Interviewer: The target is a HEAT repeat domain-containing protein from Pseudomonas.

Target sequence: MTCKNATLPEILELSPRLEDADPGVRRLALIELADLELPEALPLLVAALRGDPDPGVRGEAARLLEAWEEDAVVDALCAALADPVPAVADSAAQSLGELKEPAVGRRLLPW

Starting minibinder: NSSKLSEEKRERVIRLYNEGKKIAKRVFDFIIEEAEKGGENSPKIIEEALELLAKISSPFLIAMIKIILSPN

Predicted structure:
């Protein structure tokens, strides 16, 4: 039930803001991206966690990824445990803890 | 006192969005963090974040406005 095809242009509109010079703009763009709940958003969130120079943005990506049940999320969060900034690694660990609990992954329904 | 009341209203707003989506809660927390940062771009970023919050949780936004505008 859905507007899946109608929301791909929204991802394209977000792409420039994901590369904005201001990390606050990038963080907000990631939050907007995660709200779309489209599978196409997942690789962009993972890319931000793995590569954004700002630890606030990386930490945001780590927190947002806990809402996703994909195997790629676990891989990305595990890699983020080695992040040089402790706050990012802590966010990744917290999100991994949420995924390990049996009830968390199945709560993506109709919210 | 007025600071205390404002914090109580924030807590009620946060609870409402916790029943909705984690994303809505994240947007609200982001707004507070950005407001506390007080950067040069923060007002514009907060305005955009408020628009996103309204879109995500229009029913919760209406309830939140009623709380903020509440006489008590």
């Amino acid at each position: 039930m859905t507007c899946k095809n109608a929301t791909l242009p929204e991802i394209l509109e977000l792409s420039p803001r994901l590369e904005d010079a201001d990390p606050g703009v990038r963080r907000l763009a990631l939050i907007e991206l995660a709200d779309l709940e489209l599978p196409e958003a997942l690789p962009l969130l993972v890319a931000a966690l793995r590569g954004d120079p700002d630890p606030g943005v990386r930490g945001e990506a780590a927190r947002l990824l806990e809402a996703w049940e994909e195997d790629a999320v676990v891989d990305a969060l595990c890699a983020a445990l080695a992040d040089p900034v402790p706050a990012v690694a802590d966010s990744a660990a917290q999100s991994l803890g949420e995924l390990k609990e049996p009830a968390v992954g199945r709560r993506l329904l109709p919210w | 006192n007025s600071s205390k009341l404002s914090e109580e209203k924030r807590e009620r707003v946060i609870r409402l969005y916790n029943e909705g989506k984690k994303i809505a809660k994240r947007v609200f927390d982001f707004i507070i963090e950005e407001a506390e940062k007080g950067g040069e771009n923060s007002p514009k970023i907060i305005e955009e974040a408020l628009e996103l919050l309204a879109k995500i949780s229009s029913p919760f936004l209406i309830a939140m406005i009623k709380i903020i505008l509440s006489p008590n």

All structures and binding effects here are computational predictions, with no experimental measurements behind them.

In the first round, do R26D and F30Q strengthen binding?

Designer: No, predicted binding weakens. On the binder's first helix, Arg26 forms a salt bridge with target Glu60, and Phe30 rests against target Gly24, Arg27, Leu28 and Ile31. The variant has no reliable placement. Aspartate may repel that glutamate, and glutamine may suit the hydrophobic patch poorly.

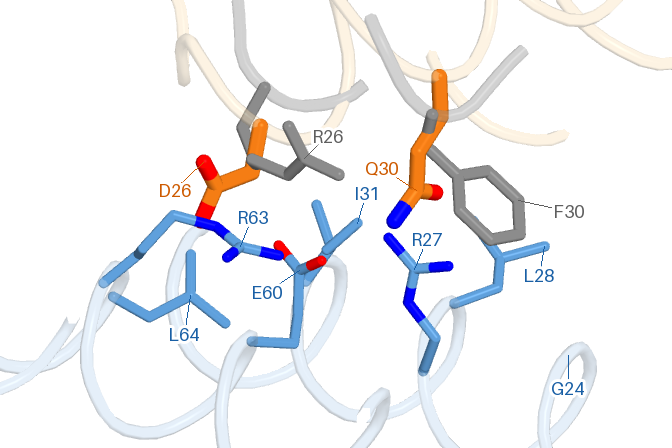
R26D and F30Q on the earlier pose near target Leu28, Ile31 and Glu60, with old side chains gray, new ones orange and target residues blue. Each close-up shows one of several predicted models, with close polar atoms joined by dashes; some don't hold up in repeat predictions, and the text doesn't count them.

Interviewer: Which direction does binding move with F30W and E33Y?

Designer: It stays about flat in the prediction, though the binder sits differently. Its Trp30 meets target Glu101 instead of the Leu28 patch, and its Tyr33 finds no lasting partner, whereas Glu33 pairs with target Arg27. The starting design remains the template.

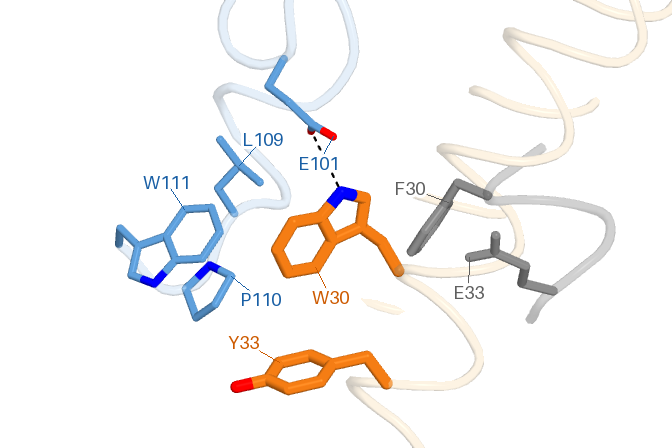
F30W and E33Y near target Glu101 and Trp111, with the old binder laid onto the new pose.

Interviewer: How does the E33K, E34F variant compare with the template?

Designer: Its predicted affinity falls short, and its position is uncertain. Binder Lys33 would put a positive charge where glutamate pairs with target Arg27, a plausible penalty. Binder Glu34 only grazes target Gly24, and phenylalanine's effect there is unclear.

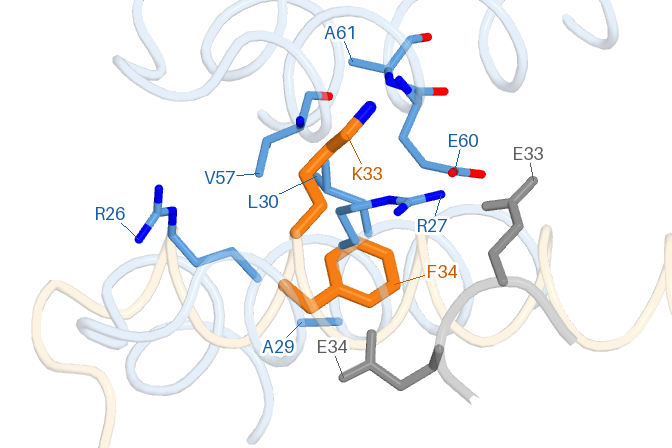
E33K and E34F on the earlier pose, near target Arg26, Arg27 and Leu30.

Interviewer: Can you tell me whether E33A with I56N improves affinity?

Designer: No, predicted affinity drops, with no dependable pose. Alanine cannot keep the salt bridge to target Arg27, and asparagine replaces the binder's Ile56, which leans on target Asp35 from the second helix. Either could matter.

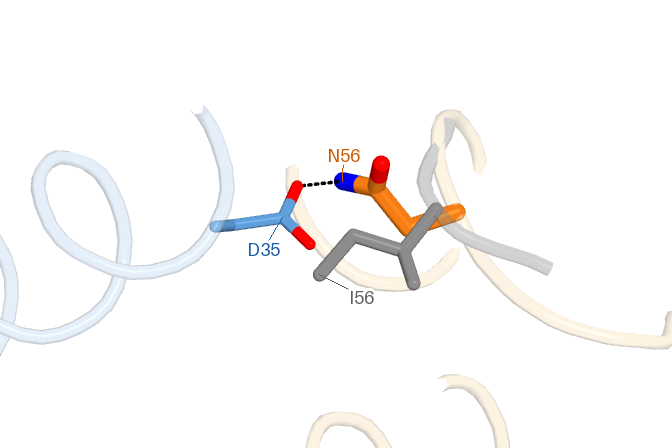
I56N beside target Asp35.

Interviewer: Would R26V with N41A count as affinity maturation?

Designer: No, the pair erodes computed affinity and leaves the placement unresolved. Valine gives up the salt bridge to target Glu60, while alanine removes the hydrogen bond from Asn41, in the binder's loop, to target Asp22.

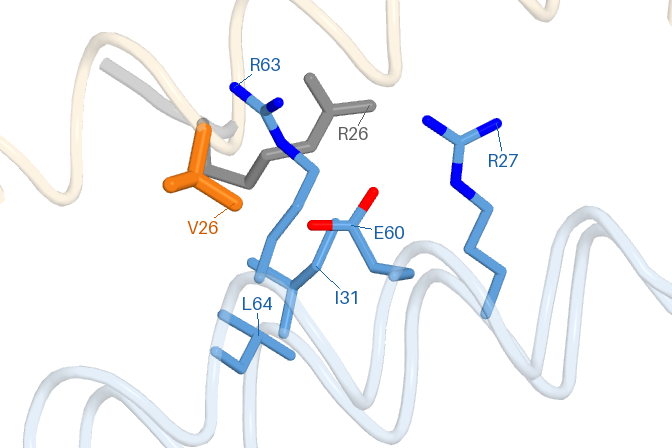
R26V near target Ile31, Glu60 and Arg63.

Interviewer: Does F30V strengthen binding?

Designer: Yes, it strengthens predicted binding and becomes the template. Binder Val30 keeps contact with target Arg27 and Leu28 but gives up Gly24 and Ile31, while binder Arg26 gains packing against target Arg63. A compact hydrophobic side chain may let the helix settle more comfortably than a ring does.

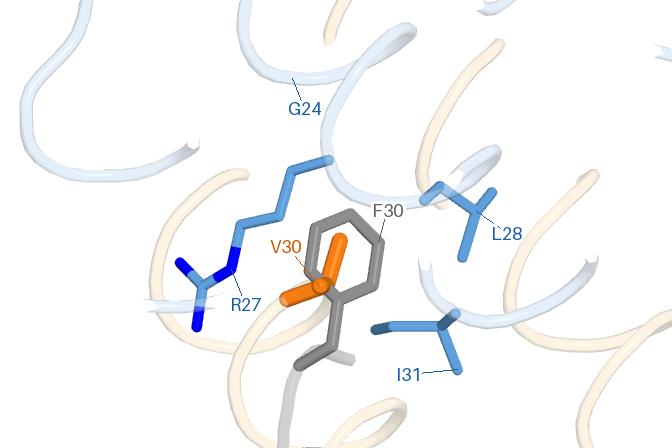
F30V beside target Gly24, Arg27, Leu28 and Ile31.

Interviewer: Which way does binding move with E19L and D29N?

Designer: Sharply downward in the prediction, with no trustworthy pose. Binder Glu19 has no regular partner, and binder Asp29 just brushes target Arg27. Both mutations remove negative charge, but these contacts don't explain so large a loss.

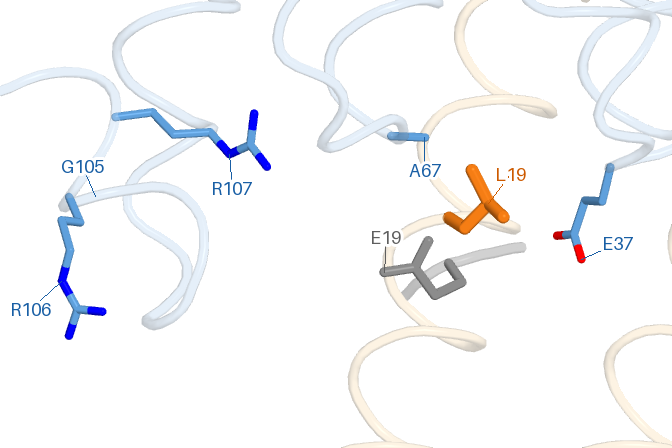
E19L near target Glu37 and Ala67.

Interviewer: How does R26K with V30F compare with the template?

Designer: It falls far short in predicted affinity and has no clear placement. The binder regains the less favored phenylalanine and loses Arg26, which lies along target Ile31, Glu60 and Arg63. Lysine keeps the charge but may not reproduce arginine's reach and flat packing surface.

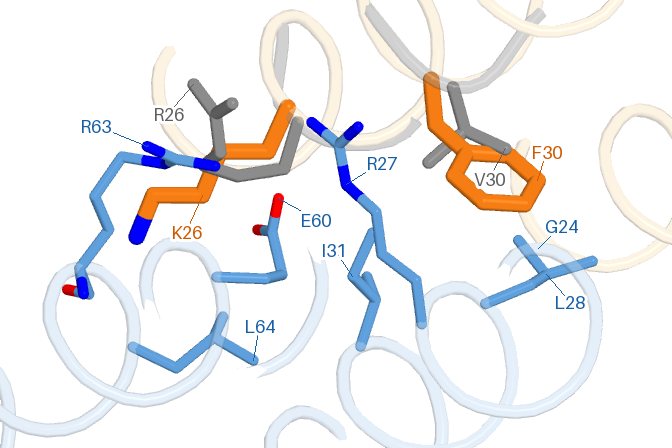
R26K and V30F on the earlier pose, near target Leu28, Ile31 and Glu60.

Interviewer: Do R15H and F60R improve affinity?

Designer: Yes, predicted affinity improves, and both enter the template. Binder Phe60, on the second helix, has no steady partner, whereas Arg60 forms salt bridges with target Asp35 and Glu37. Neither arginine nor histidine at binder position 15 makes a lasting contact here, so the new charge pairing is the likelier explanation, though it isn't isolated.

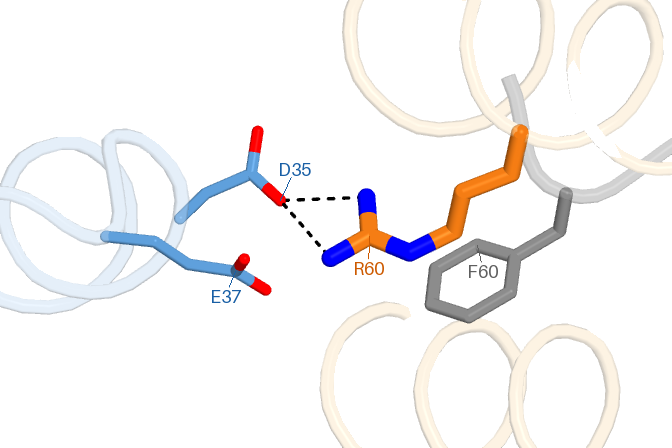
F60R beside target Asp35 and Glu37.

Interviewer: Would E19M be considered affinity-maturing?

Designer: No, computed affinity stays about flat, so it isn't kept. Binder Met19 replaces a negative charge near target Glu37 with packing against Glu37 and Ala67. However, binder Arg60 loses its bridge to target Glu37, and binder Leu52 loses target Leu28. These effects may cancel.

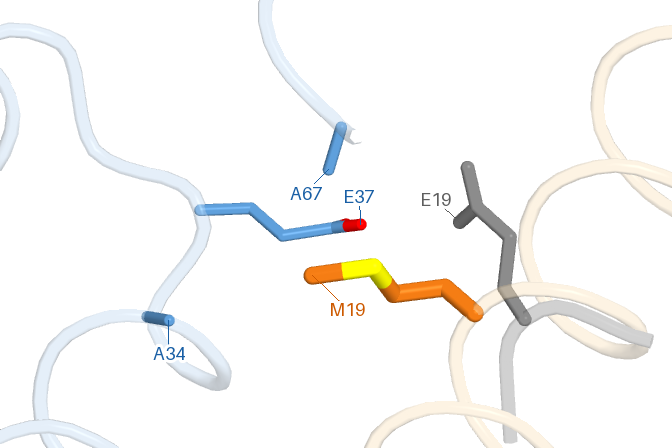
E19M near target Ala34, Glu37 and Ala67.

Interviewer: Do V27T and P59G strengthen binding?

Designer: Yes, predicted binding strengthens, and both are carried forward. Binder Thr27 skims target Leu28 and Ile31 just as valine does, and binder position 59 has no stable contact either way. Binder Leu52 even loses its packing on target Leu28, so the contacts don't account for the gain.

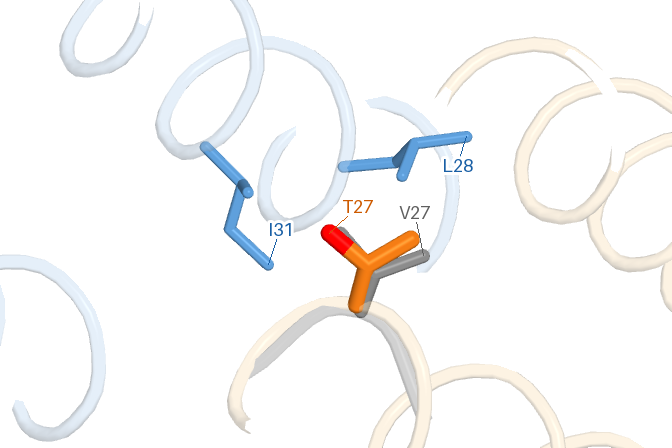
V27T near target Leu28 and Ile31.

Interviewer: Where does binding go with A49L and I56A?

Designer: Steeply downward in the prediction, leaving no credible pose. Binder Ala49 already sits against target Leu28, so leucine may be too large for the space. Binder Ile56 only grazes target Asp35 in this template, although shortening it could also contribute.

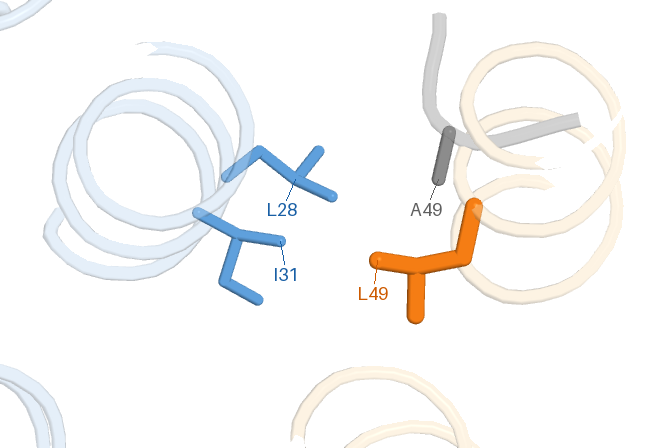
A49L near target Leu28 and Ile31.

Interviewer: How does the I23L, I56G variant compare?

Designer: It falls short of the template's predicted affinity. On the binder's first helix, Ile23 covers target Ala34 and Asp35, while Leu23 keeps only Asp35. Binder Gly56 remains marginal to the interface but may loosen its helix, and binder Glu48 ends up near the like-charged target Glu32.

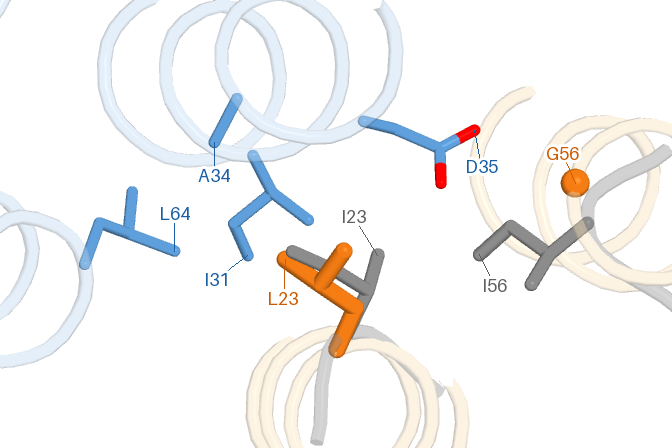
I23L and I56G near target Ala34 and Asp35.

Interviewer: Is affinity improved by I23Y and E33D?

Designer: Yes, modelled affinity improves, making this the template. Binder Tyr23 keeps target Ala34 and Asp35 and extends to Leu64, while binder Asp33 preserves the bridge to target Arg27. The binder's Leu52 and Ile56 regain packing on target Leu28 and Asp35, respectively. The ring's wider coverage plausibly helps, even with binder Glu19 close to target Glu37.

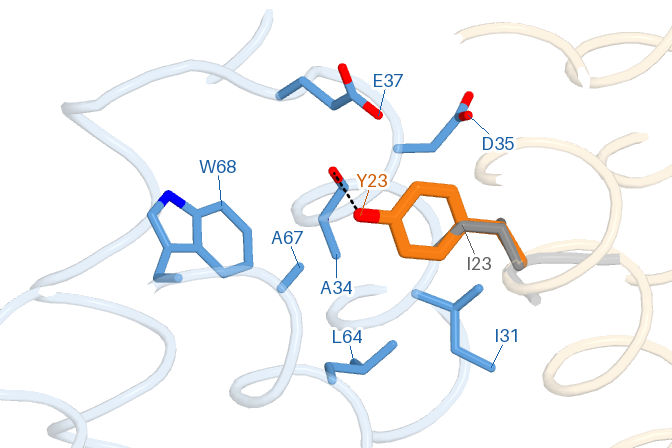
I23Y near target Ala34, Asp35 and Leu64.

Interviewer: Would H15R with R60F mature affinity?

Designer: No, this reversion erodes predicted affinity. In the template, binder His15 now hydrogen-bonds to target Glu37, and binder Arg60 bridges target Asp35 and Glu37 while also bonding to the Asp35 backbone. Neither replacement holds a contact, and binder Lys55 loses its bridge to target Glu32. That supports the original pair without separating its members.

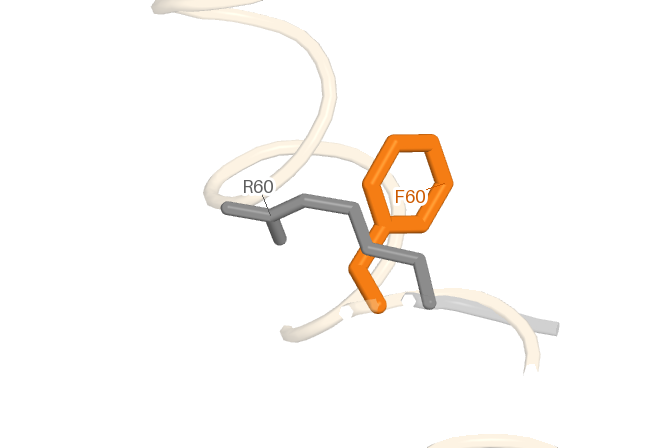
R60F, with the old binder laid onto the new pose and no target residue close enough to draw.

Interviewer: Do E34Q and R60V strengthen binding?

Designer: No, predicted binding gets much weaker and the pose shifts. Binder Gln34 removes a negative charge near target Asp22 but merely brushes target Gly24. Binder Val60 cannot replace arginine's bonds to target Asp35 and Glu37. The binder's Lys37, Leu52 and Lys55 also lose their holds on target Asp22, Leu28 and Glu32, respectively, suggesting that the arginine helps anchor the wider interface.

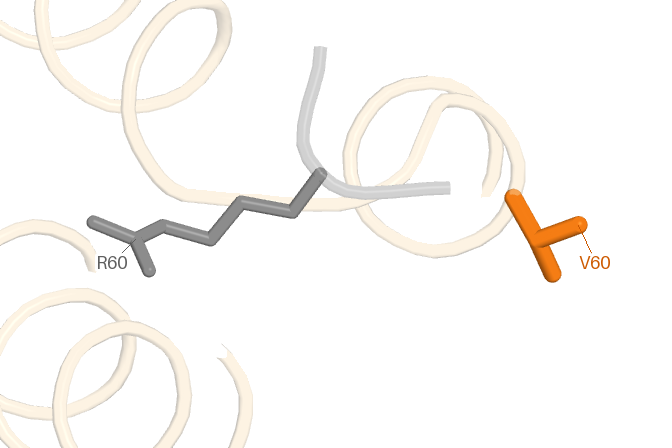
R60V, with the old binder laid onto the new pose and no target residue within drawing range.

Interviewer: Which direction does binding take with R26K and D29Y?

Designer: Far downward, as computed, with no convincing placement. Binder Arg26's fit against target Ile31, Glu60 and Arg63 is again at stake, and a bulky ring replaces binder Asp29 near target Arg27. Lysine has now accompanied large losses twice, but so has replacing that aspartate, so the cause remains open.

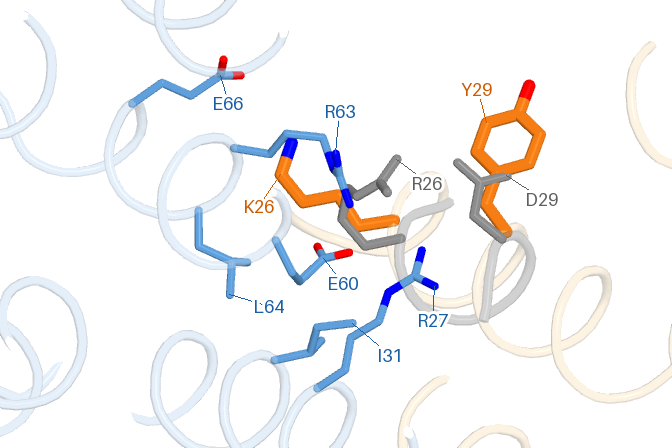
R26K and D29Y near target Arg27, Glu60 and Arg63.

Interviewer: How does Y23H with R26L compare with the template?

Designer: It matches closely in predicted affinity, and the template stays. Binder His23 loses target Leu64 but keeps Ala34 and Asp35, adding a hydrogen bond to the latter. Binder Leu26 packs against target Ile31, Glu60, Arg63 and Leu64. It gives up the salt bridge but also removes a positive charge near target Arg27 and Arg63, so good packing can apparently stand in for charge here.

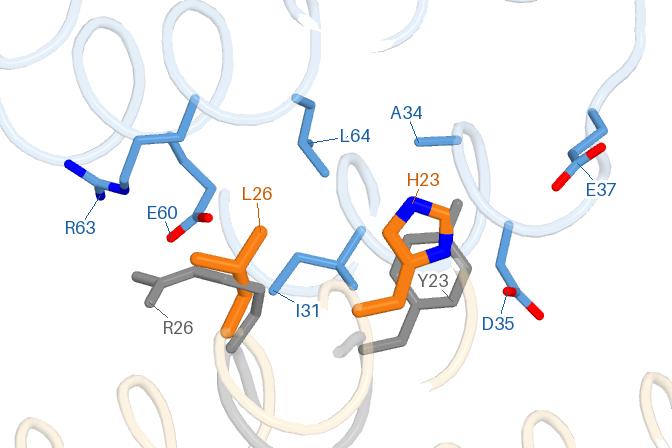
Y23H and R26L near target Asp35, Glu60 and Leu64.

Interviewer: Can you tell me whether E19M with E48M improves affinity?

Designer: Yes, predicted affinity improves, and both are kept. Binder Met19 rests on target Glu37 without glutamate's repulsion. Binder Met48 packs against target Val25, where Glu48 only grazes target Leu28. The binder's His15, Val30 and Ile45 also gain packing, though its Lys37 and Asn41 lose their bonds to target Asp22. E19M alone was neutral on an earlier template, which hints at Met48 without proving it.

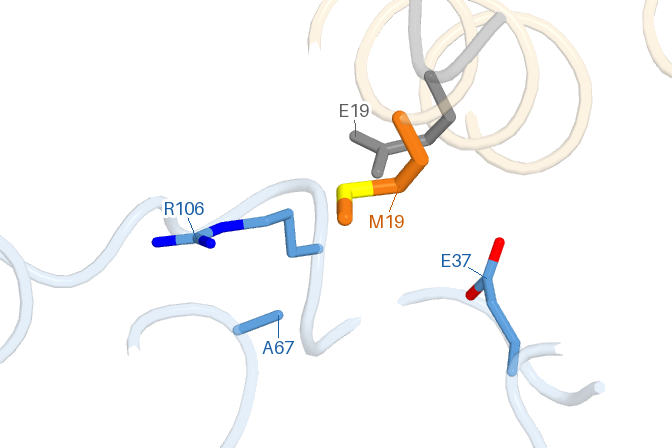
E19M near target Glu37 and Ala67.

Interviewer: Which design is best overall?

Designer: That one, with a confidently modelled interface and far better predicted binding than the start. It carries R15H, E19M, I23Y, V27T, F30V, E33D, E48M, P59G and F60R.

Final sequence: NSSKLSEEKRERVIHLYNMGKKYAKRTFDVIIDEAEKGGENSPKIIEMALELLAKISSGRLIAMIKIILSPN

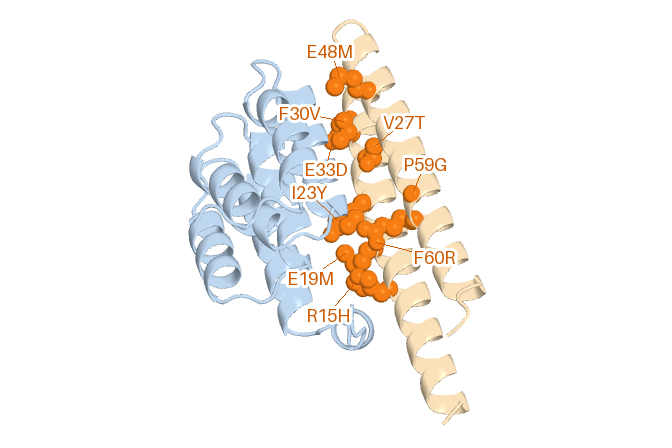
The final complex, with the target pale blue, the binder pale orange and side chains that differ from the start as orange spheres.

Interviewer: What does this target want from a binder?

Designer: The predictions favor well-fitted hydrophobic packing flanked by complementary charges. The target patch of Val25, Leu28 and Ile31 is covered by the binder's compact Val30, small Ala49 and larger Ile45, Met48 and Leu52. A ring at binder position 23 suits target Ala34 and Asp35, with Ile56 also touching Asp35. Binder position 26 takes arginine, or leucine alongside His23.

Around that center, the favored design sets binder Arg60 against target Asp35 and Glu37, with neutral His15 and Met19 beside that glutamate. An acid at binder position 33 pairs with target Arg27, and binder Lys22 and Lys55 meet target Glu66 and Glu32, respectively.

On the binder, the predictions argue against phenylalanine at 30 and, less firmly because the mutations came in pairs, against bulk at 49, lysine at 33, aspartate, valine or lysine at 26, and giving up Asp29, Ile56 or Arg60.